User: How does this nanobody sit on its target, a bacterial head decoration protein?
Target: MPVIIEGKRLNDILKWEESNYYSREKATIAAGQILTLAAVVGKQTANGKIYQIDFTASDGTENAYGFVIADYDAASGDIEGVVIVREAIVAKDSLVFPETATQPESDAALAQLKSAGIIEREEA
Starting design: EVQLVESGGGLVQTGDSLRLSCAASGSNLDISGMAWFRQAPGKQRELVARVTRKGSTTYADFAKVRFTISRDTAKQTVYLQMSSLRPEDTAVYYCAVTAGHLSYWGQGTQVTVSS

Backbone model:
């Protein structure tokens, strides 16, 4: 959290989606994951579970699957969550990447999200 | 949980070399990447170099020629060989590890390069 104030709200991040029935998918957040609102996530190919995007992995989680729309604390085991995976507009620079991500890595992930119809936009 | 122990920092002169090391330990280690970052006073922390489980490396532009990252997978240790050090390389150097898809940071080791 870069600023000590109340956390961001979903409306500060998600500006439009095609519909919550279309753009959102239920998903299993893998045990051990701590995800904040707007965190970009990957999906592990072998188990289909959701992890924080990991640009150093080779198990599928290195690719941007979508982003979460709530905080999730899976420290005690798998939990069910919701991920935006397609057709949405988000505020520019609102998505959250790992602290160890480089700018080229986050740019590539944003391009993957754009190919799924998830785009960033400045307001007005 | 992953514990990181960094070593190899110190005071050196322009043109000298240093080798930093960082050993990772803990239960259930599933390390996908190991990296060095640095932070000079008043500046943002920046990547120096990273190596993945498969051996792919990434270097910042300032490091591409003068620094080499390597790892010893048996010891779960990452090294940064720094050559031709300059005063602008003065910073705290941090080890960073991605394990279980989470990031862990060492406490840092000071490198000071005098004229």
């Amino acid at each position: 959290m870069p600023v000590i104030i109340e956390g961001k709200r979903l409306n500060d991040i998600l500006k439009w989606e095609e519909s919550n029935y279309y753009s959102r998918e239920k998903a299993t957040i893998a045990a051990g994951q701590i995800l904040t609102l707007a965190a970009v996530v990957g999906k592990q190919t072998a188990n289909g579970k959701i992890y924080q995007i990991d640009f150093t992995a080779s198990d599928g989680t290195e690719n941007a699957y979508g982003f979460v729309i709530a905080d999730y604390d899976a420290a005690s085991g798998d939990i069910e969550g919701v991920v935006i995976v397609r057709e949405a507009i988000v505020a520019k620079d609102s998505l959250v990447f790992p602290e160890t991500a480089t700018q080229p890595e986050s740019d590539a992930a944003l391009a993957q999200l754009k190919s799924a119809g998830i785009i960033e936009r400045e307001e007005a | 949980e992953v514990q990181l122990v960094e070593s190899g920092g110190g005071l050196v002169q322009t043109g000298d070399s240093l080798r930093l090391s960082c050993a990772a330990s803990g239960s259930n280690l599933d390390i996908s990447g190991m990296a060095w970052f640095r932070q000079a006073p008043g500046k943002q922390r920046e990547l120096v170099a990273r190596v993945t489980r498969k051996g792919s490396t990434t270097y910042a532009d300032f490091a591409k020629v003068r620094f080499t990252i390597s790892r010893d997978t048996a010891k779960q240790t990452v090294y940064l060989q720094m050559s031709s050090l300059r005063p602008e390389d003065t910073a705290v150097y941090y080890c960073a590890v991605t394990a279980g898809h989470l990031s862990y940071w060492g406490q840092g080791t000071q490198v000071t390069v005098s004229s």

Reply: It mainly covers target loops around Asp54 to Thr61 and Pro98 to Thr102, numbering each chain sequentially. The binder's CDR1 meets target Thr56, CDR2 reaches Glu105, CDR3 lies against Tyr51 and Asp54, and framework Phe37 and Trp105 rest on Thr100. All structures and binding effects here, however plausible, are only predictions. Each mutant is compared with the baseline, the best design so far.

User: What does changing binder Thr98 to Asp do?

Reply: This CDR3 threonine grazes target Asp54, Thr56 and Thr100. The mutant ranks lower and has no reliable pose. A carboxylate near the target's Asp54 may be repelled.

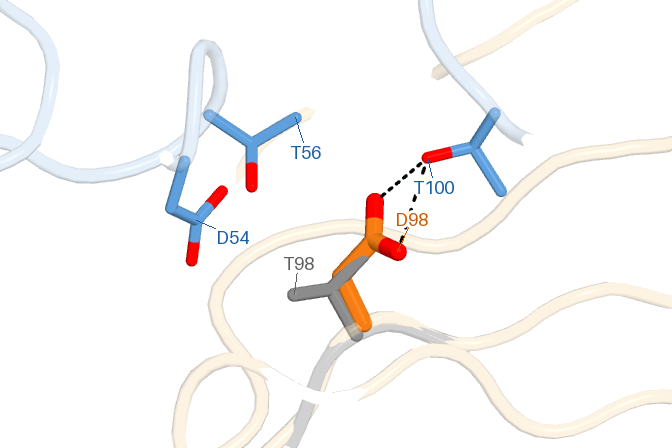
Thr98 to Asp near target Asp54, Thr56 and Thr100, with the old side chain gray, the new orange and target residues blue. Throughout, dashed lines are the polar contacts of just the one model drawn; the description keeps to bonds found in a majority of the models.

User: And Ser32 to Arg with Arg50 to Glu?

Reply: Ser32 hydrogen-bonds to target Asp54 and Thr56, while Arg50 bonds to the Thr100 backbone and forms a salt bridge with Glu105. Predicted binding is greatly reduced, with no dependable pose. Charge reversal opposite Glu105 is a likely cause, though neither change is isolated.

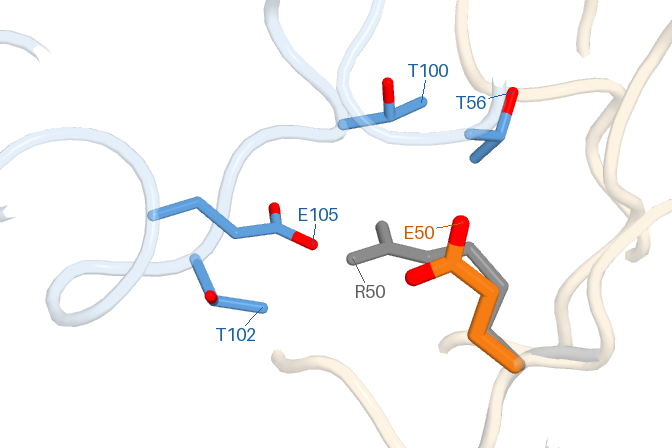
Arg50 to Glu, overlaid on the earlier pose, near target Thr100 and Glu105.

User: What about Gly33 to Leu in CDR1?

Reply: The glycine scarcely reaches target Thr56. The change is expected to help and enters the baseline. Leucine packs against target Thr56 and Thr100, probably filling a gap between the loops. Nearby contacts shift, and binder Ser32 loses its bond to target Asp54.

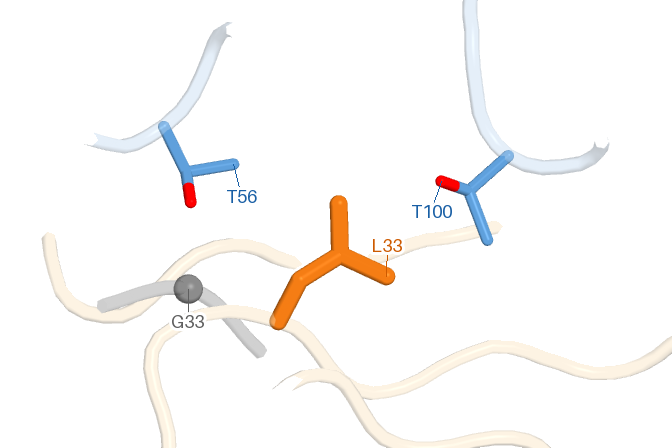
Gly33 to Leu beside target Thr56 and Thr100.

User: Leu102 to Val together with Ser103 to Glu?

Reply: In CDR3, Leu102 rests on target Gly32 and Gln33, and Ser103 now just brushes Gln52. The pair ranks higher, and both are kept. Valine makes less contact, while glutamate packs on target Pro98 and Thr100 and hydrogen-bonds to the Glu99 and Thr100 backbone. Its longer reach may contribute, but the credit cannot be divided.

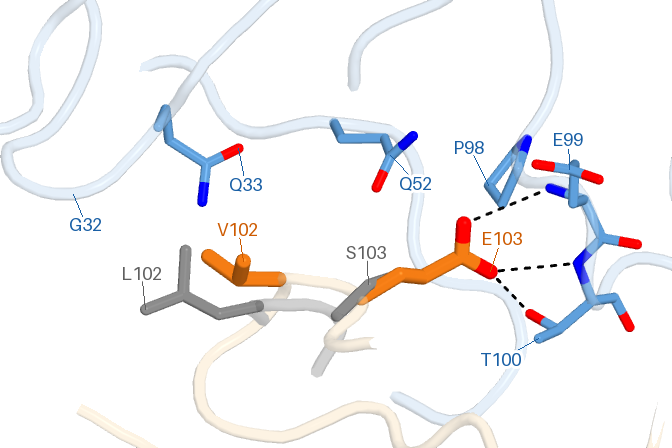
Leu102 to Val and Ser103 to Glu, with target Gln33 and Pro98 to Thr100.

User: How does binder Lys54 to Asp fare?

Reply: This CDR2 lysine has no lasting target contact in the baseline. The mutant is a better predicted binder and takes over. Aspartate has no steady partner either, so contacts do not explain the gain.

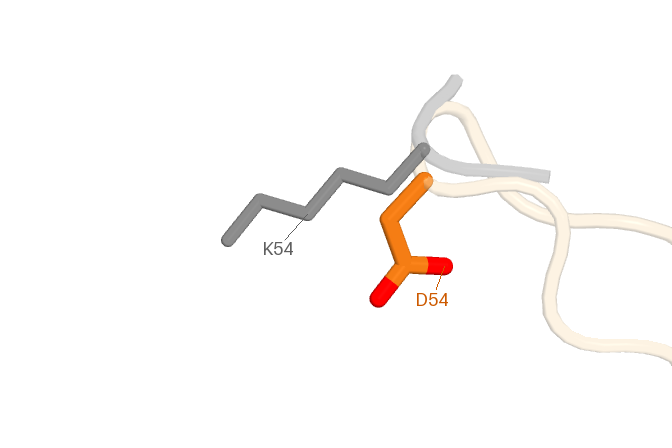
Lys54 to Asp, with no target residue close enough to draw.

User: Suppose Arg50 changes to Asn?

Reply: Arg50 still holds the target's Thr100 backbone and Glu105. The change is predicted to impair binding severely, leaving the pose uncertain. Short, neutral asparagine presumably cannot replace the salt bridge.

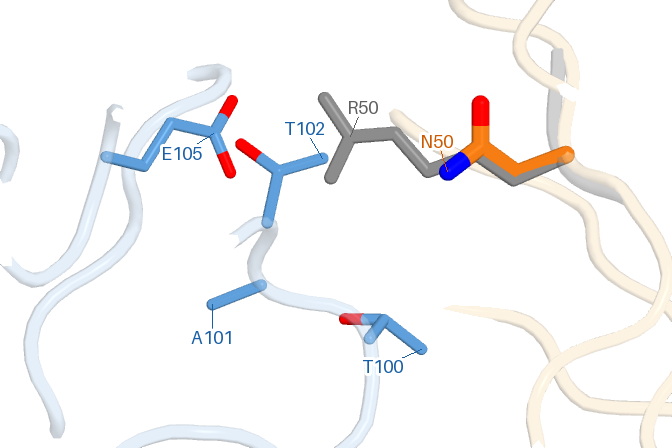
Arg50 to Asn, overlaid on the earlier pose, near target Thr100 and Glu105.

User: What if Ser32 to Arg, Leu33 to Asp and Ala96 to Leu come together?

Reply: Ser32 bonds to target Thr56, Leu33 lies on Thr56 and Thr100, and Ala96 skims Thr100. This mutant ranks far lower and finds no convincing pose. Crowding or burying a charge could be responsible, but the changes cannot be separated.

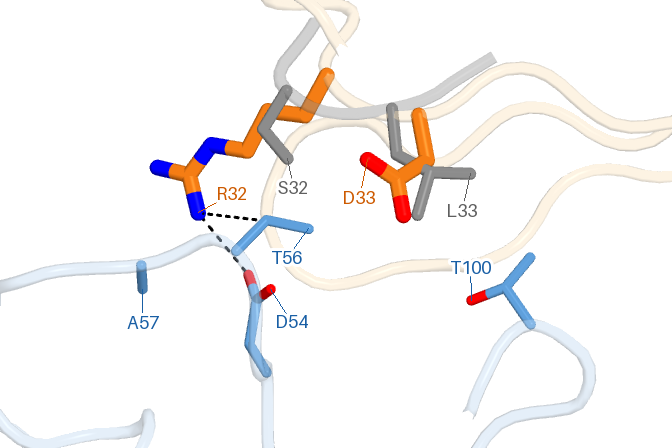
Ser32 to Arg and Leu33 to Asp near target Thr56 and Thr100.

User: And binder Thr58 to Asp?

Reply: This CDR2 threonine leans on target Thr102. Predicted binding is essentially unchanged, so the baseline stays. Aspartate makes the same contact, suggesting a tolerant position.

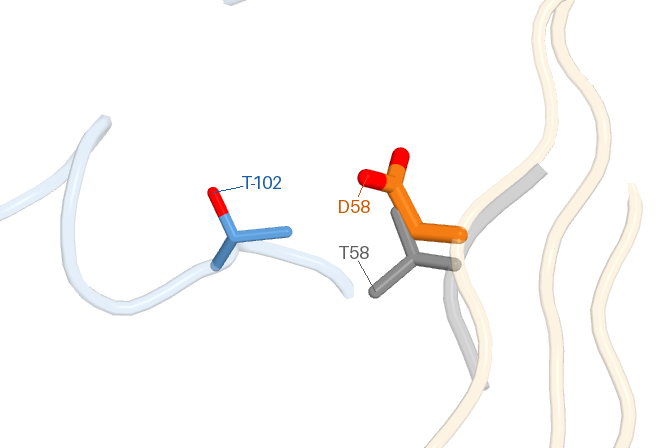
Thr58 to Asp beside target Thr102.

User: What happens with His101 to Arg in CDR3?

Reply: His101 packs against target Tyr51, Asp54 and Thr61 and hydrogen-bonds to Asp54 and Asp59, while its backbone bonds to Gln33. The change is expected to hurt badly. Arginine forms salt bridges with both aspartates, but the Gln33 bond goes, and binder Ser32 and Leu33 lose target Thr56. The compact ring's fit seems to matter more than complementary charge.

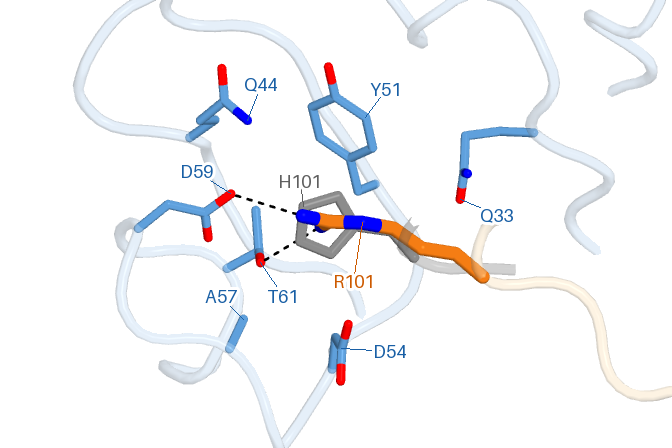
His101 to Arg among target Tyr51, Asp54, Asp59 and Thr61.

User: Ser32 to Phe?

Reply: The serine hydrogen-bonds to target Thr56. The mutant is a poorer predicted binder. Phenylalanine rests on target Ala57 instead, which apparently does not repay the lost bond.

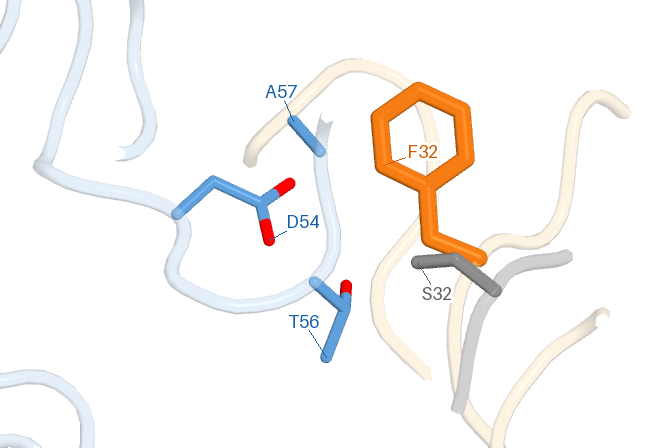
Ser32 to Phe near target Thr56 and Ala57.

User: And Ser32 to Ile?

Reply: The same bond to target Thr56 is at stake. Predicted binding is sharply reduced. Isoleucine packs on Thr56 but, like phenylalanine, has no hydroxyl, which probably matters here. Contacts do not show why it costs more.

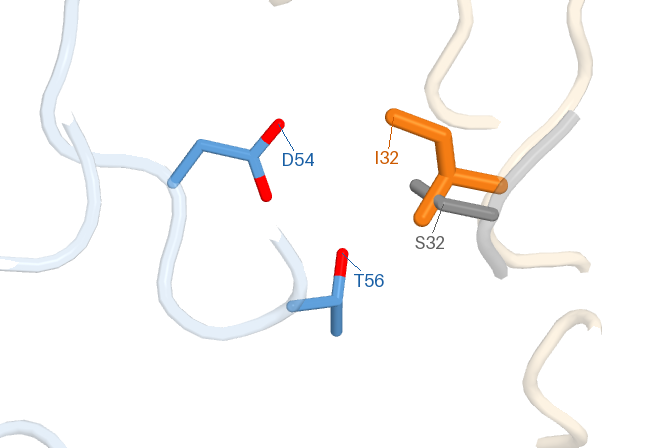
Ser32 to Ile near target Asp54 and Thr56.

User: How about Glu103 to Leu?

Reply: The glutamate packs on target Pro98 and Thr100 and hydrogen-bonds to Glu99 and Thr100. The mutant ranks about level and is not adopted. Leucine keeps only the Thr100 packing, so those bonds appear dispensable, perhaps because they barely repay stripping water from a charge.

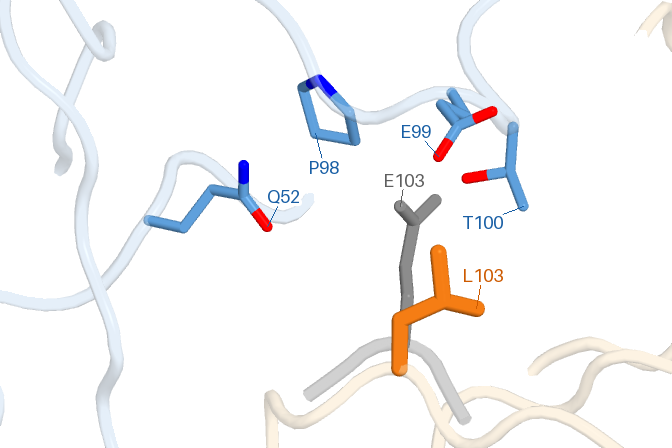
Glu103 to Leu beside target Pro98, Glu99 and Thr100.

User: Ala96 to Thr with Thr98 to Tyr?

Reply: Both lightly touch target Thr100, and Thr98 also grazes Asp54 and Thr56. The result is a much poorer predicted binder. Threonine packs on target Thr100, while tyrosine bonds to Gln52 and the Ile53 backbone and presses on Asp54 and Pro98. However, binder Glu103 now lies near the like-charged target Glu99. The added bulk may distort the fit despite the new contacts.

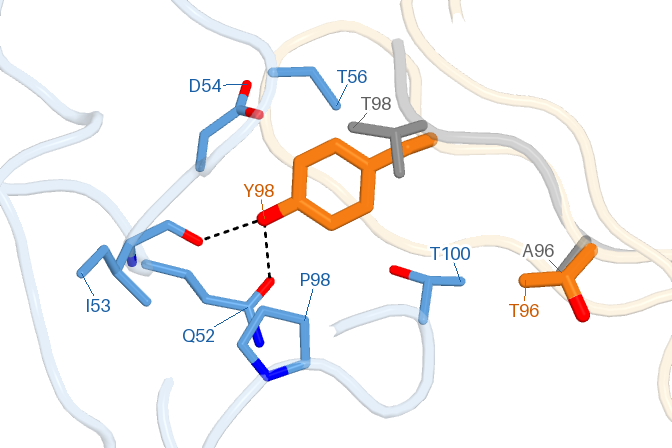
Ala96 to Thr and Thr98 to Tyr near target Gln52, Asp54 and Thr100.

User: What about reverting Leu33 to Gly and Glu103 to Ser?

Reply: Leu33 spans target Thr56 and Thr100, and Glu103 lies along Pro98 to Thr100. The reversal is predicted to impair binding. Glycine hardly touches the target, and serine keeps just a bond to Thr100. Lost packing is the likely reason, consistent with leucine's earlier gain at binder position 33.

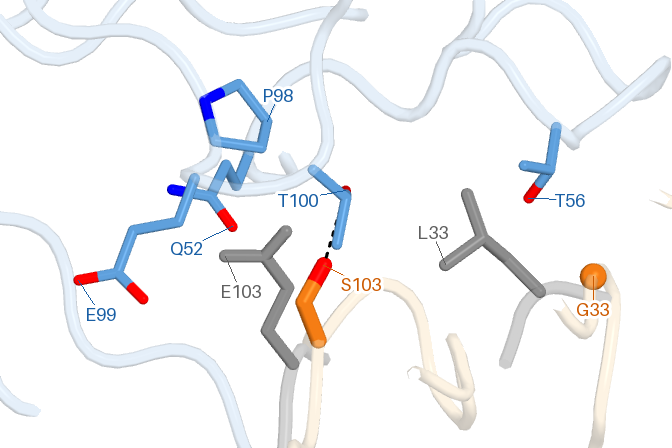
Leu33 to Gly and Glu103 to Ser near target Thr56 and Thr100.

User: And Asn28 to Gly, Ser32 to Thr and Thr98 to Val?

Reply: Asn28 in CDR1 has no stable target contact, Ser32 bonds to target Thr56, and Thr98 brushes Asp54, Thr56 and Thr100. Predicted binding is improved, and all three join the baseline. Gly28 also lacks a partner, Thr32 preserves the bond, and Val98 packs on target Thr100. Keeping a hydroxyl while adding nonpolar contact may help, though no change is isolated.

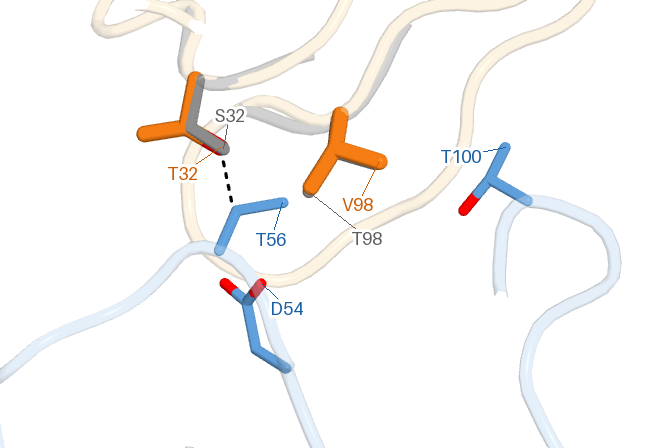
Ser32 to Thr and Thr98 to Val near target Asp54, Thr56 and Thr100.

User: Val98 to Pro, His101 to Tyr and Glu103 to Gly?

Reply: Val98 sits on target Thr100, His101 bonds to Asp54 and Asp59, and Glu103 covers Pro98 to Thr100. The combination is expected to hurt greatly, and no clear pose emerges. Proline and glycine could reshape CDR3, and tyrosine may not fit histidine's site.

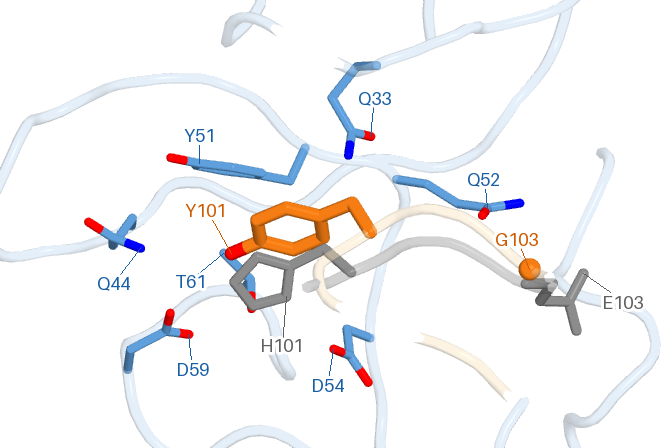
His101 to Tyr and Glu103 to Gly, overlaid on the earlier pose, near target Tyr51, Gln52 and Asp54.

User: What does Arg50 to Met do?

Reply: Arg50 pairs with target Glu105, bonds to the Thr100 backbone and packs on Thr102. The mutant ranks much lower, without a trustworthy pose. Methionine is long, but like asparagine and glutamate it lacks the positively charged group this site seems to need.

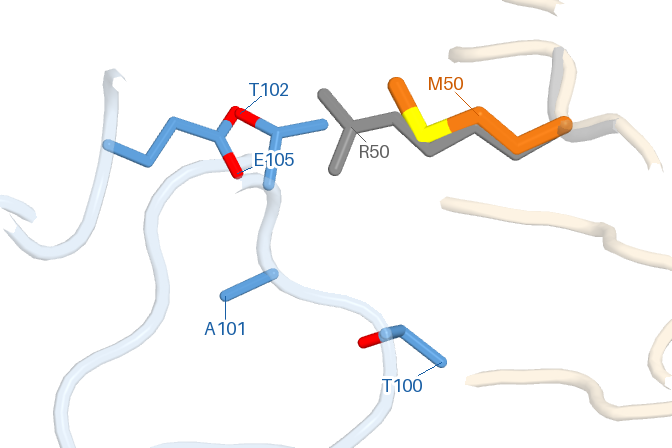
Arg50 to Met, overlaid on the earlier pose, near target Thr100, Thr102 and Glu105.

User: And binder Val102 to Ile?

Reply: Valine only skims target Gly32 and Gln33. Predicted binding is about the same, and valine stays. Isoleucine touches them just as lightly, so its extra carbon apparently adds little.

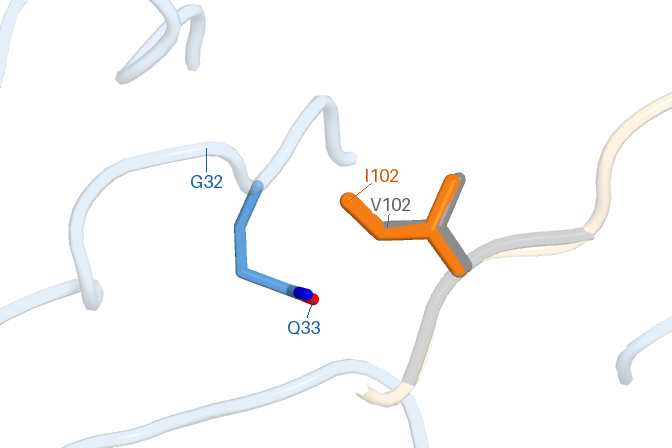
Val102 to Ile near target Gly32 and Gln33.

User: Which design is best overall?

Reply: The baseline carrying Gly28, Thr32, Leu33, Asp54, Val98, Val102 and Glu103. It is a far better predicted binder than the start, with a confidently modelled interface.
Final design: EVQLVESGGGLVQTGDSLRLSCAASGSGLDITLMAWFRQAPGKQRELVARVTRDGSTTYADFAKVRFTISRDTAKQTVYLQMSSLRPEDTAVYYCAVVAGHVEYWGQGTQVTVSS

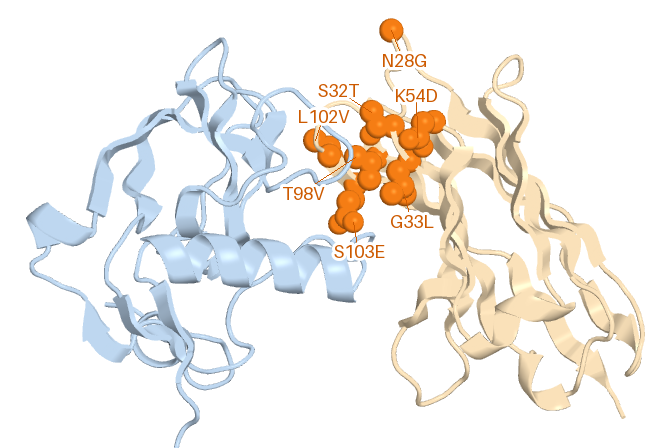
The final complex, target pale blue and binder pale orange, with side chains that differ from the start as orange spheres.

User: What does this target want from a binder?

Reply: The predictions favor arginine at binder position 50, reaching target Glu105 and the Thr100 backbone, and histidine at 101, fitted against Tyr51, Asp54 and Asp59. Position 32 prefers a small side chain with a hydroxyl for target Thr56, and 33 a nonpolar one such as leucine across Thr56 and Thr100. Compact, uncharged valine suits 98. Framework Phe37, Arg45 and Trp105 also meet target Glu99, though no mutant tests them.

Binder position 103 accepts glutamate or leucine against target Thr100, and 58 and 102 tolerate the changes tried. Aspartate is favored over lysine at binder 54, for unclear reasons.

The predictions argue against replacing Arg50 or His101, losing the hydroxyl at 32, or putting a negative charge at 98. Bulk around 96 and 98 also looks risky, even when it adds contacts.